Student: One aspartate stands out at this site, the only charged side chain in a mostly hydrophobic patch. The target is a transcriptional regulator from Evansella, possibly just one domain, and the binder is an antibody Fv, numbered sequentially along each chain.

Target: MEKFFQKAQFSGQPIMIMYLSQKGMVTKRLVSVEHINGDSILGFCHLRKAKRRFLLDNILAALPPTSIEIKEYMNVVTKSI

Starting design: VH: QVQLVQSGAEVKKPGSSVKVSCKASGGNFRRSEISWVRQAPGQGLEWMGWIIVNKSLTNYAQKFQGRVIITADESSNTAYMELNSLKSEDTAVYYCAKPQPSGYFFVGGGATNGFDIWGQGTMVTVSS VL: DIVLTQTPLSLPVSLGDQASISCRSSQSLDESSGYTFLHWYLQKPGQSPKLLIYKVSNRASGVPDRFSGSGSGTDFTLKISRVEAEDLGVYFCSQGEILGSTTFGAGTKLELK

A model of the two together, with the target as the first chain:
Amino acid sequence: MEKFFQKAQFSGQPIMIMYLSQKGMVTKRLVSVEHINGDSILGFCHLRKAKRRFLLDNILAALPPTSIEIKEYMNVVTKSI
Amino acid sequence: QVQLVQSGAEVKKPGSSVKVSCKASGGNFRRSEISWVRQAPGQGLEWMGWIIVNKSLTNYAQKFQGRVIITADESSNTAYMELNSLKSEDTAVYYCAKPQPSGYFFVGGGATNGFDIWGQGTMVTVSS
Amino acid sequence: DIVLTQTPLSLPVSLGDQASISCRSSQSLDESSGYTFLHWYLQKPGQSPKLLIYKVSNRASGVPDRFSGSGSGTDFTLKISRVEAEDLGVYFCSQGEILGSTTFGAGTKLELK
């Protein structure tokens, strides 16, 4: 887990995460990783257009995004799951 | 390394319930996805559902919705599958299975990377 | 629901033959994410299933290179370049979605002539 986020941080490439919110909803989020703590990451969330802290325990999956996903999320996609 | 050991065979009457256990050793059970898959004699594989242990989040195949309950106990590293209102067509070997974590998936990897760790299977016979 | 149709249901072979097994889905498995979550398993008699190929073409750990997978869209193939006795059994394809369900094909029995 941490190794994948460290690679994303060093490369500057955004990652797509599947995140379990505090309300119990699973959402996709395109994130540019800025900082990694022992239990969380700090990153720019391209859906919210803001820096956010993501608890590692709530990250269910992390994927390399496609070019289509990068364009969609960086242009505010409202039809995504 | 990671092993899944299931409870022993059971003989049940129609209308009753069965609860099969799946004890994990090795790996990180808390961050595990555990799936249940059954196989009737001479038949193919049928996915029943999964649990994400540390979130107690479950997903059931529509066929089993309302009859299956999948749970986990972190203190004993054991997952459970309970199937209610048993019928003769529920006679099958019941497997628990899990993916190994991959570089992409921390949980939920069974659908995306397949199940590479399987229990030995538990035969459940439902007969009158 | 996605249905996976395997052909043939039974495949008689001689040792050393090439074998080819087809898995066809009722809907395209090409995802916008660029991944196709189609997998292959072997189940030998009296044993649990064993993962052979994941995501169309990736061999699982310890799987010999005589096994290969290919395909896209709705049509997928598992090939065995030279069948050995340890390869006999029932082959299943499966598909899944991220944090979704999994479905299996009905199986193809690879058996001696």

Tutor: That is the target's Asp57, in a helical stretch just before a strand running from Leu60 to Leu63 and a loop containing Pro64. All structures and outcomes here are model predictions, untested by experiment. The starting design has no reliable placement on the target.

Student: What comes of heavy Y104Q + heavy V107A + light I98L?

Tutor: The combination is predicted to be harmless, but no help. Heavy Gln104 lies against the target's Phe4 and Pro64, and light Leu98 against Met18. Heavy Gln104 and Ala107 hydrogen-bond to Ala62 and Leu60 respectively, but backbone to backbone, which needs no particular side chain. The starting design stays.

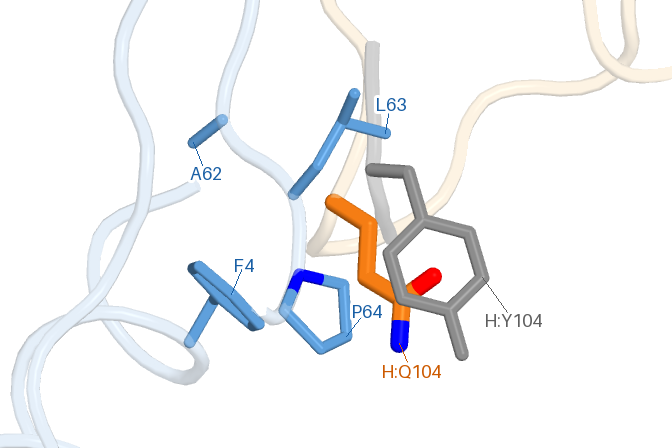
Heavy Y104Q near target Phe4, Ala62, Leu63 and Pro64, with the old side chain gray, the new one orange and the target's residues blue. Throughout, dashed lines are the polar contacts of just the one model drawn; the text goes by what most predictions agree on, which may be fewer bonds.

Student: And heavy R30K + heavy F106L + light I98M?

Tutor: By the model, binding is about as likely as before. These conservative swaps in CDR-H1, CDR-H3 and CDR-L3 leave the placement uncertain, so there are no contacts to interpret.

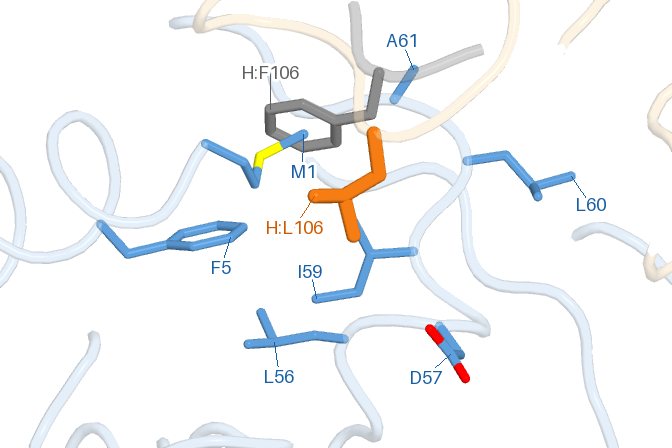
Heavy F106L with target residues including Met1, Phe5, Asp57 and Leu60.

Student: What about heavy R31Q + heavy F105Q + light S32T?

Tutor: That is inferior by the score. It removes a positive charge and an aromatic ring, but with no trustworthy structure before or after, the cause is unclear.

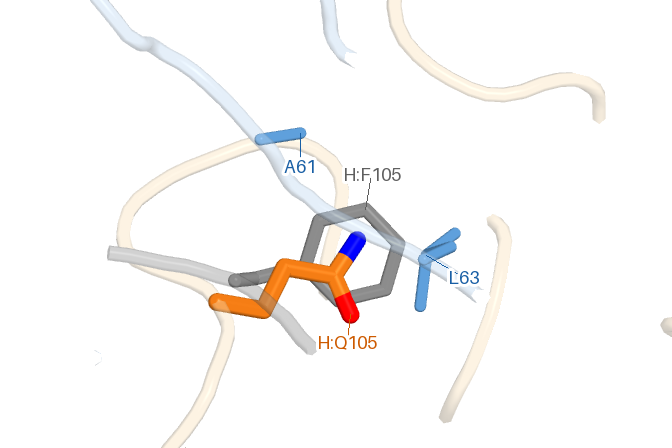
Heavy F105Q beside target Ala61 and Leu63.

Student: Suppose CDR-H3 takes heavy Y104F + heavy A111N + heavy D116E?

Tutor: The predicted effect is neutral. Dropping a hydroxyl, adding an amide and lengthening an acid still leaves the antibody without a settled position.

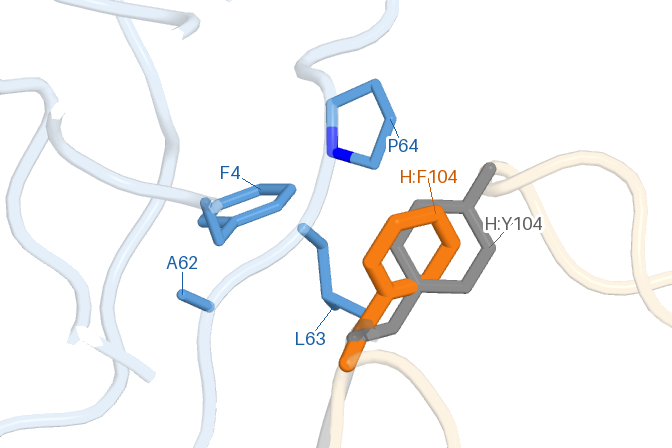
Heavy Y104F near target Phe4, Ala62, Leu63 and Pro64.

Student: How does light G34S + light Y35K + light I98L fare?

Tutor: It is level with the start by the score, and is not kept. Light Lys35 rests on the target's Leu63 and forms a salt bridge with Glu69, light Leu98 meets Met18, and light Ser34 finds no lasting partner. Plausible contacts alone do not guarantee an improvement.

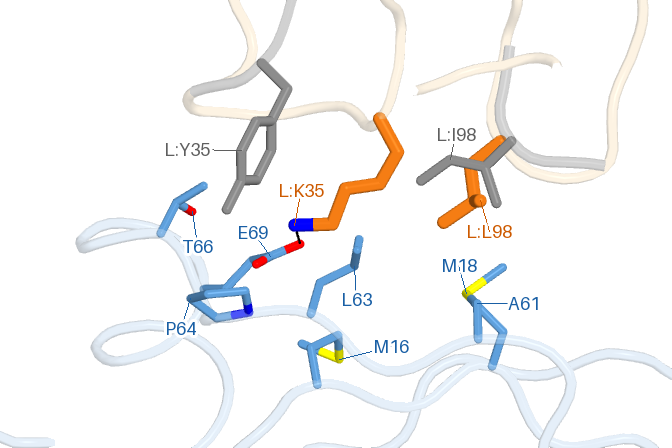
Light I98L and Y35K among target residues including Met18, Leu63, Pro64 and Glu69.

Student: What does heavy G114A do on its own?

Tutor: It is predicted to be helpful, and gives the best design so far. Heavy Ala114 has no steady contact with the target, so contacts do not explain the gain. Alanine allows fewer backbone conformations than glycine and may steady the long CDR-H3.

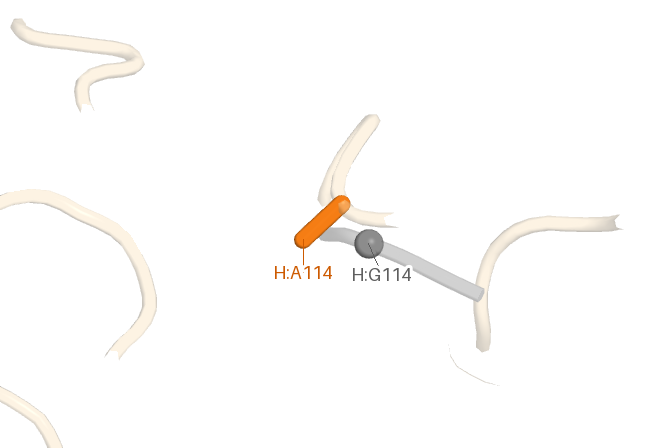
Heavy G114A, with no target residue close enough to be drawn.

Student: On top of that, heavy N54R in CDR-H2?

Tutor: The design is more likely to bind, by the model, and the mutation is kept. The asparagine only grazes the target's Asp57. Arginine lies against it and hydrogen-bonds to the backbone of Asp57 and Ile59, while heavy Ile52 gains contact with Leu60.

Student: Is the gain just opposite charges attracting?

Tutor: The modelled bonds go to the backbone, so arginine's reach and hydrogen-bond donors seem a better explanation. The design even improves while losing the salt bridge from heavy Arg31 to Asp57, along with the packing of heavy Tyr104 on Leu60 and heavy Phe105 on Ala61.

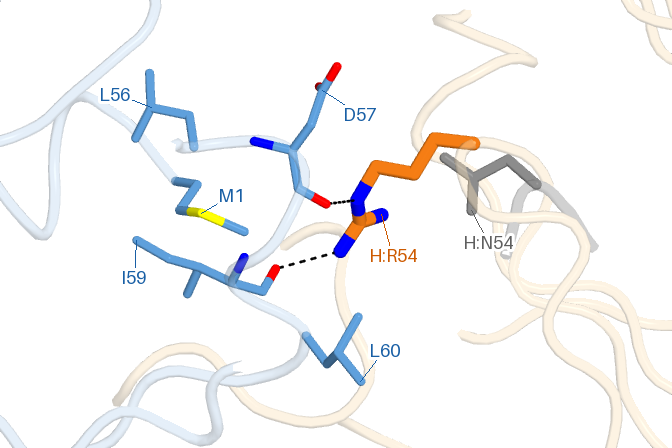
Heavy N54R with target Met1, Leu56, Asp57, Ile59 and Leu60.

Student: How about heavy Y104D + light I98V?

Tutor: Harmless, the model predicts, but not an advance, so neither is carried forward. Heavy position 104 goes from no stable contact to a salt bridge with the target's Lys7. Light Val98 covers Met18 and Leu63 as isoleucine does. Heavy Leu57, Phe105 and Phe106 also gain packing, and the contacts leave it unexplained why none of this pays.

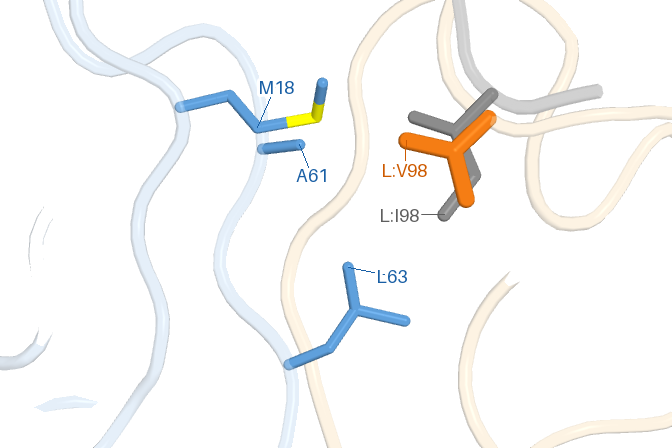
Light I98V beside target Met18, Ala61 and Leu63.

Student: What happens with heavy L57Q?

Tutor: This one is predicted to be harmful. The CDR-H2 leucine brushes the target's Leu60, whereas glutamine brushes Leu20, and light Tyr35 loses its contact with Pro64. A polar amide probably suits these leucines poorly, and the effect seems to spread across the interface.

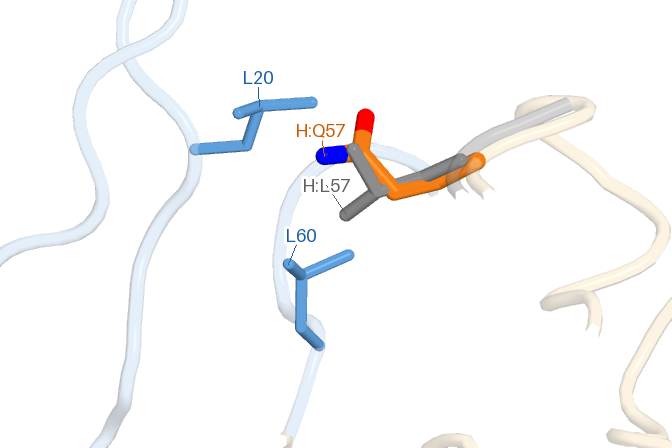
Heavy L57Q near target Leu20 and Leu60.

Student: And light S33T, in CDR-L1?

Tutor: It ties with the best design so far by the score, and is dropped. Serine skims the target's Leu63, Pro64 and Thr66, and threonine only Pro64. Neither small side chain gets much grip.

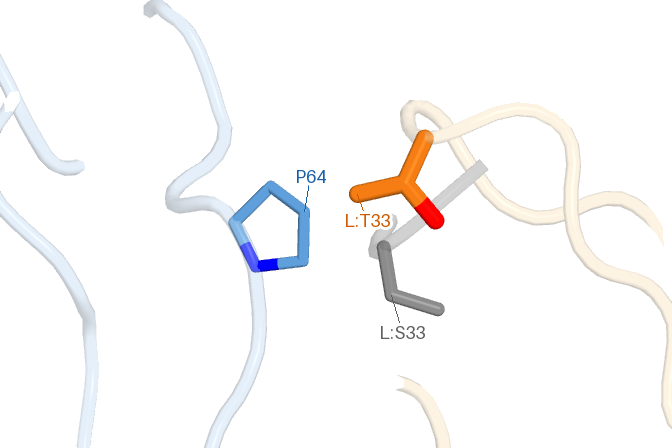
Light S33T near target Pro64, with the old binder laid onto the new pose.

Student: What does the model make of heavy V107G + light G34S?

Tutor: The pair is superior by the score, and both go forward. Light Gly34 hardly reaches the target's Thr66, but serine sits against Pro64 and hydrogen-bonds to its backbone. Heavy position 107 stays marginal, trading a slight touch on Met1 for one on Phe4 while remaining near Ala62. Serine makes the more visible difference, but this round cannot divide the credit.

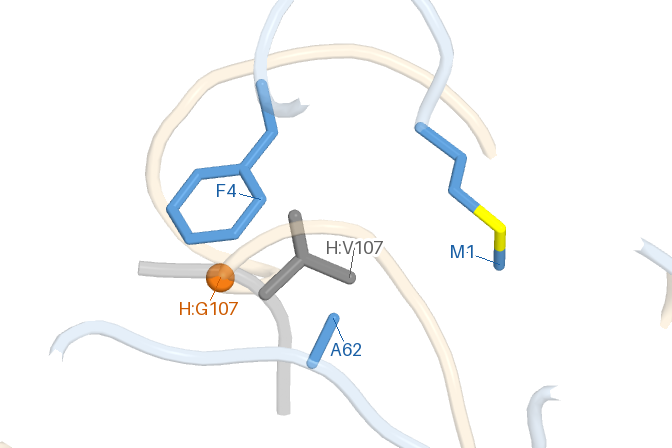
Heavy V107G with target Met1, Phe4 and Ala62.

Student: Does heavy P101K change anything?

Tutor: Predicted binding is essentially unchanged, so proline stays. Neither residue at this CDR-H3 position holds a contact with the target, and the added charge has no partner there.

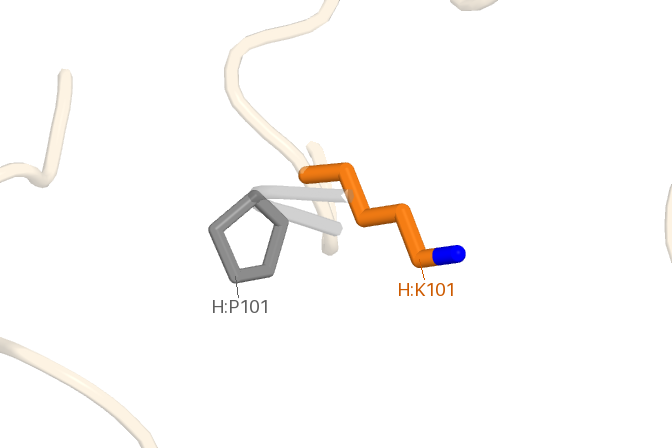
Heavy P101K, with no target residue near enough to be drawn.

Student: What about light S33D?

Tutor: By the model, the design is far less likely to bind. Serine lightly touches the target's Leu63 and Thr66; with aspartate, the antibody shifts and this residue makes a backbone hydrogen bond with Lys28. Light Tyr35 moves to Met18 and Glu69, and both it and light Ser34 let go of Pro64. A charge beside Leu63 is probably unwelcome, and the new contacts apparently cannot replace the old.

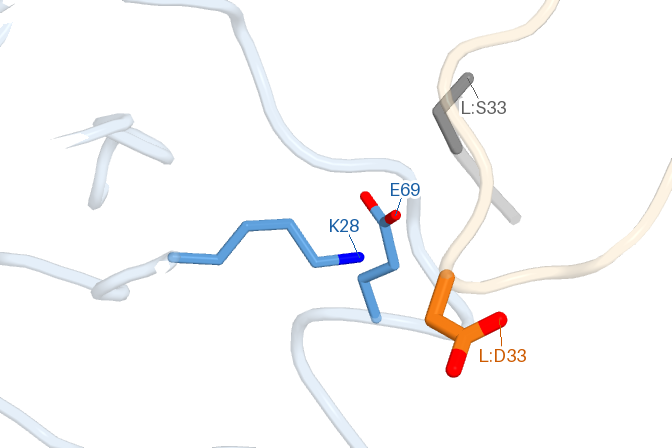
Light S33D with target Lys28 and Glu69, the old binder laid onto the new pose.

Student: And heavy I52F + heavy G107N + heavy G110S?

Tutor: Together they are predicted to be very harmful. Heavy Phe52 contacts the target's Leu60 as isoleucine does, heavy Asn107 loses glycine's faint contacts with Phe4 and Ala62, and position 110 remains out of touch. The antibody shifts, giving heavy Arg54 a salt bridge with Asp57 but pulling heavy Lys55 off Asn58. Either the bulkier ring or the loss of flexible glycines could be responsible.

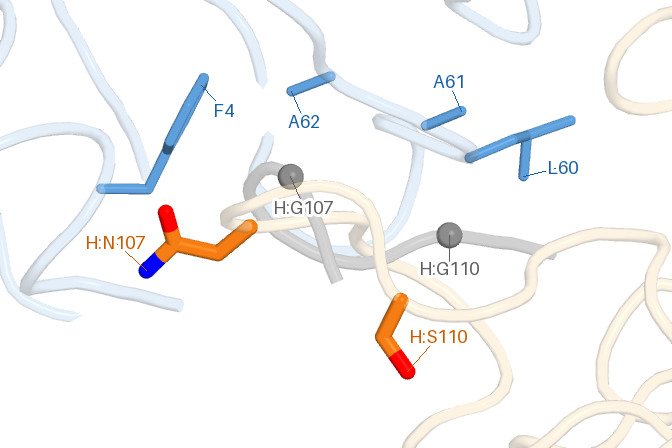
Heavy G107N and G110S with target Phe4, Leu60, Ala61 and Ala62.

Student: Where does light S34K land?

Tutor: It comes out about equal by the score, and serine is retained. Lysine still lies against the target's Pro64 but lacks the backbone hydrogen bond. That suggests the bond is dispensable as long as the proline stays covered.

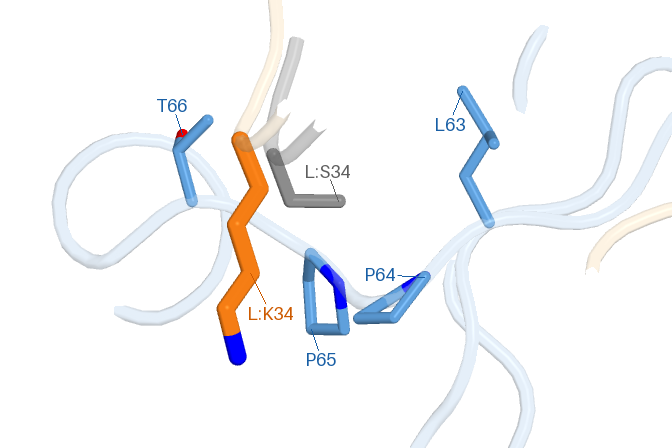
Light S34K beside target Leu63, Pro64, Pro65 and Thr66.

Student: What about heavy R31K + heavy F105G + light S33Y?

Tutor: This set is predicted to be helpful and becomes the best design so far. Light Tyr33 packs against the target's Leu63, which serine only skims. Heavy position 31 gives up a slight touch on Gly38, and heavy position 105 has no steady contact either way. An aromatic ring on leucine is a plausible source of the gain, though the heavy mutations may contribute.

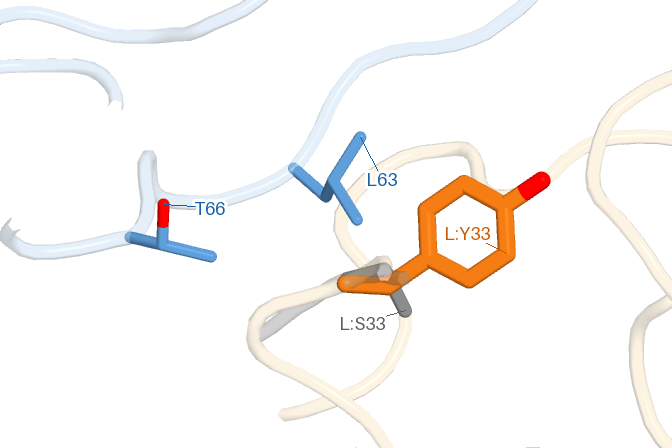
Light S33Y with target Leu63 and Thr66.

Student: And light Y35R + light F37D + light I98L?

Tutor: That design is far inferior by the score. Light Arg35 keeps tyrosine's contact with the target's Leu63 but swaps packing on Pro64 for a hydrogen bond to its backbone. Light Asp37 loses phenylalanine's slight touch on Leu63, while light Leu98 packs on Met18 and Leu63, where isoleucine only grazes Met18 and Ala61. The antibody shifts: light Ser34 leaves Pro64 and heavy Arg54 stops packing on Asp57, although heavy Lys55 gains a salt bridge there. Putting two charges in place of aromatic rings near a hydrophobic patch is the likely problem, but no mutation is isolated.

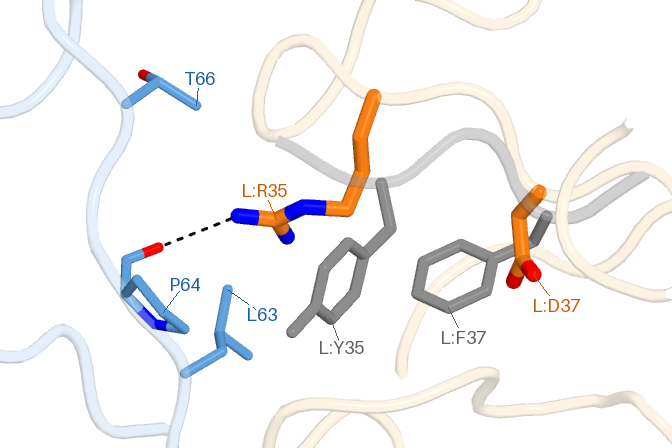
Light Y35R and F37D with target Leu63, Pro64 and Thr66, the old binder laid onto the new pose.

Student: Which design is best overall?

Tutor: The one with heavy R31K + N54R + F105G + V107G + G114A and light S33Y + G34S. By the model it is far more likely to bind than the start, with moderate confidence in the interface.

Final design: VH: QVQLVQSGAEVKKPGSSVKVSCKASGGNFRKSEISWVRQAPGQGLEWMGWIIVRKSLTNYAQKFQGRVIITADESSNTAYMELNSLKSEDTAVYYCAKPQPSGYGFGGGGATNAFDIWGQGTMVTVSS VL: DIVLTQTPLSLPVSLGDQASISCRSSQSLDESYSYTFLHWYLQKPGQSPKLLIYKVSNRASGVPDRFSGSGSGTDFTLKISRVEAEDLGVYFCSQGEILGSTTFGAGTKLELK

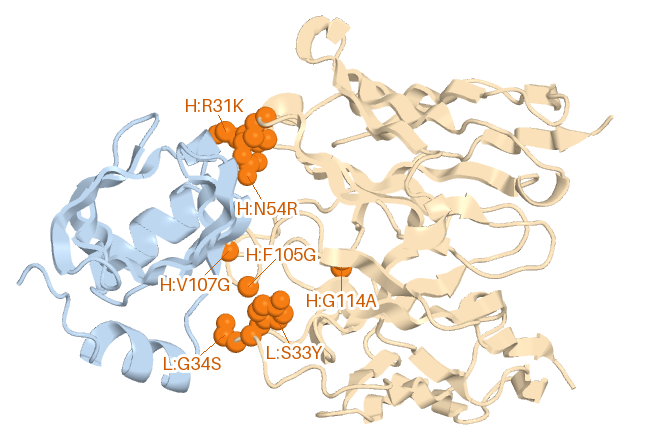
The whole final complex, with the target pale blue, the binder pale orange and side chains that differ from the start as orange spheres.

Student: So what does this target want from a binder?

Tutor: The predictions favor long, basic side chains around its Asp57. Heavy Arg30 makes the salt bridge, heavy Arg54 bonds to the backbone of Asp57 and Ile59, and heavy Lys55 bonds to Asn58 while lying on Leu20 and Asp57. In the middle they favor aliphatic residues, with heavy Ile52 on Leu60 and light Leu99 on Met18 and Leu60. At the other end, light Tyr33 and Tyr35 supply aromatic cover for Leu63, and light Tyr35 and either serine or lysine at 34 cover Pro64. Off the interface, alanine is preferred to glycine at heavy 114.

They disfavor aspartate at light 33, glutamine at heavy 57 and, less certainly, charges replacing the CDR-L1 aromatics or added bulk at heavy 52, 107 and 110 together. Above all, they argue against chasing a new salt bridge or hydrogen bond at the cost of the packing around Pro64 and Asp57.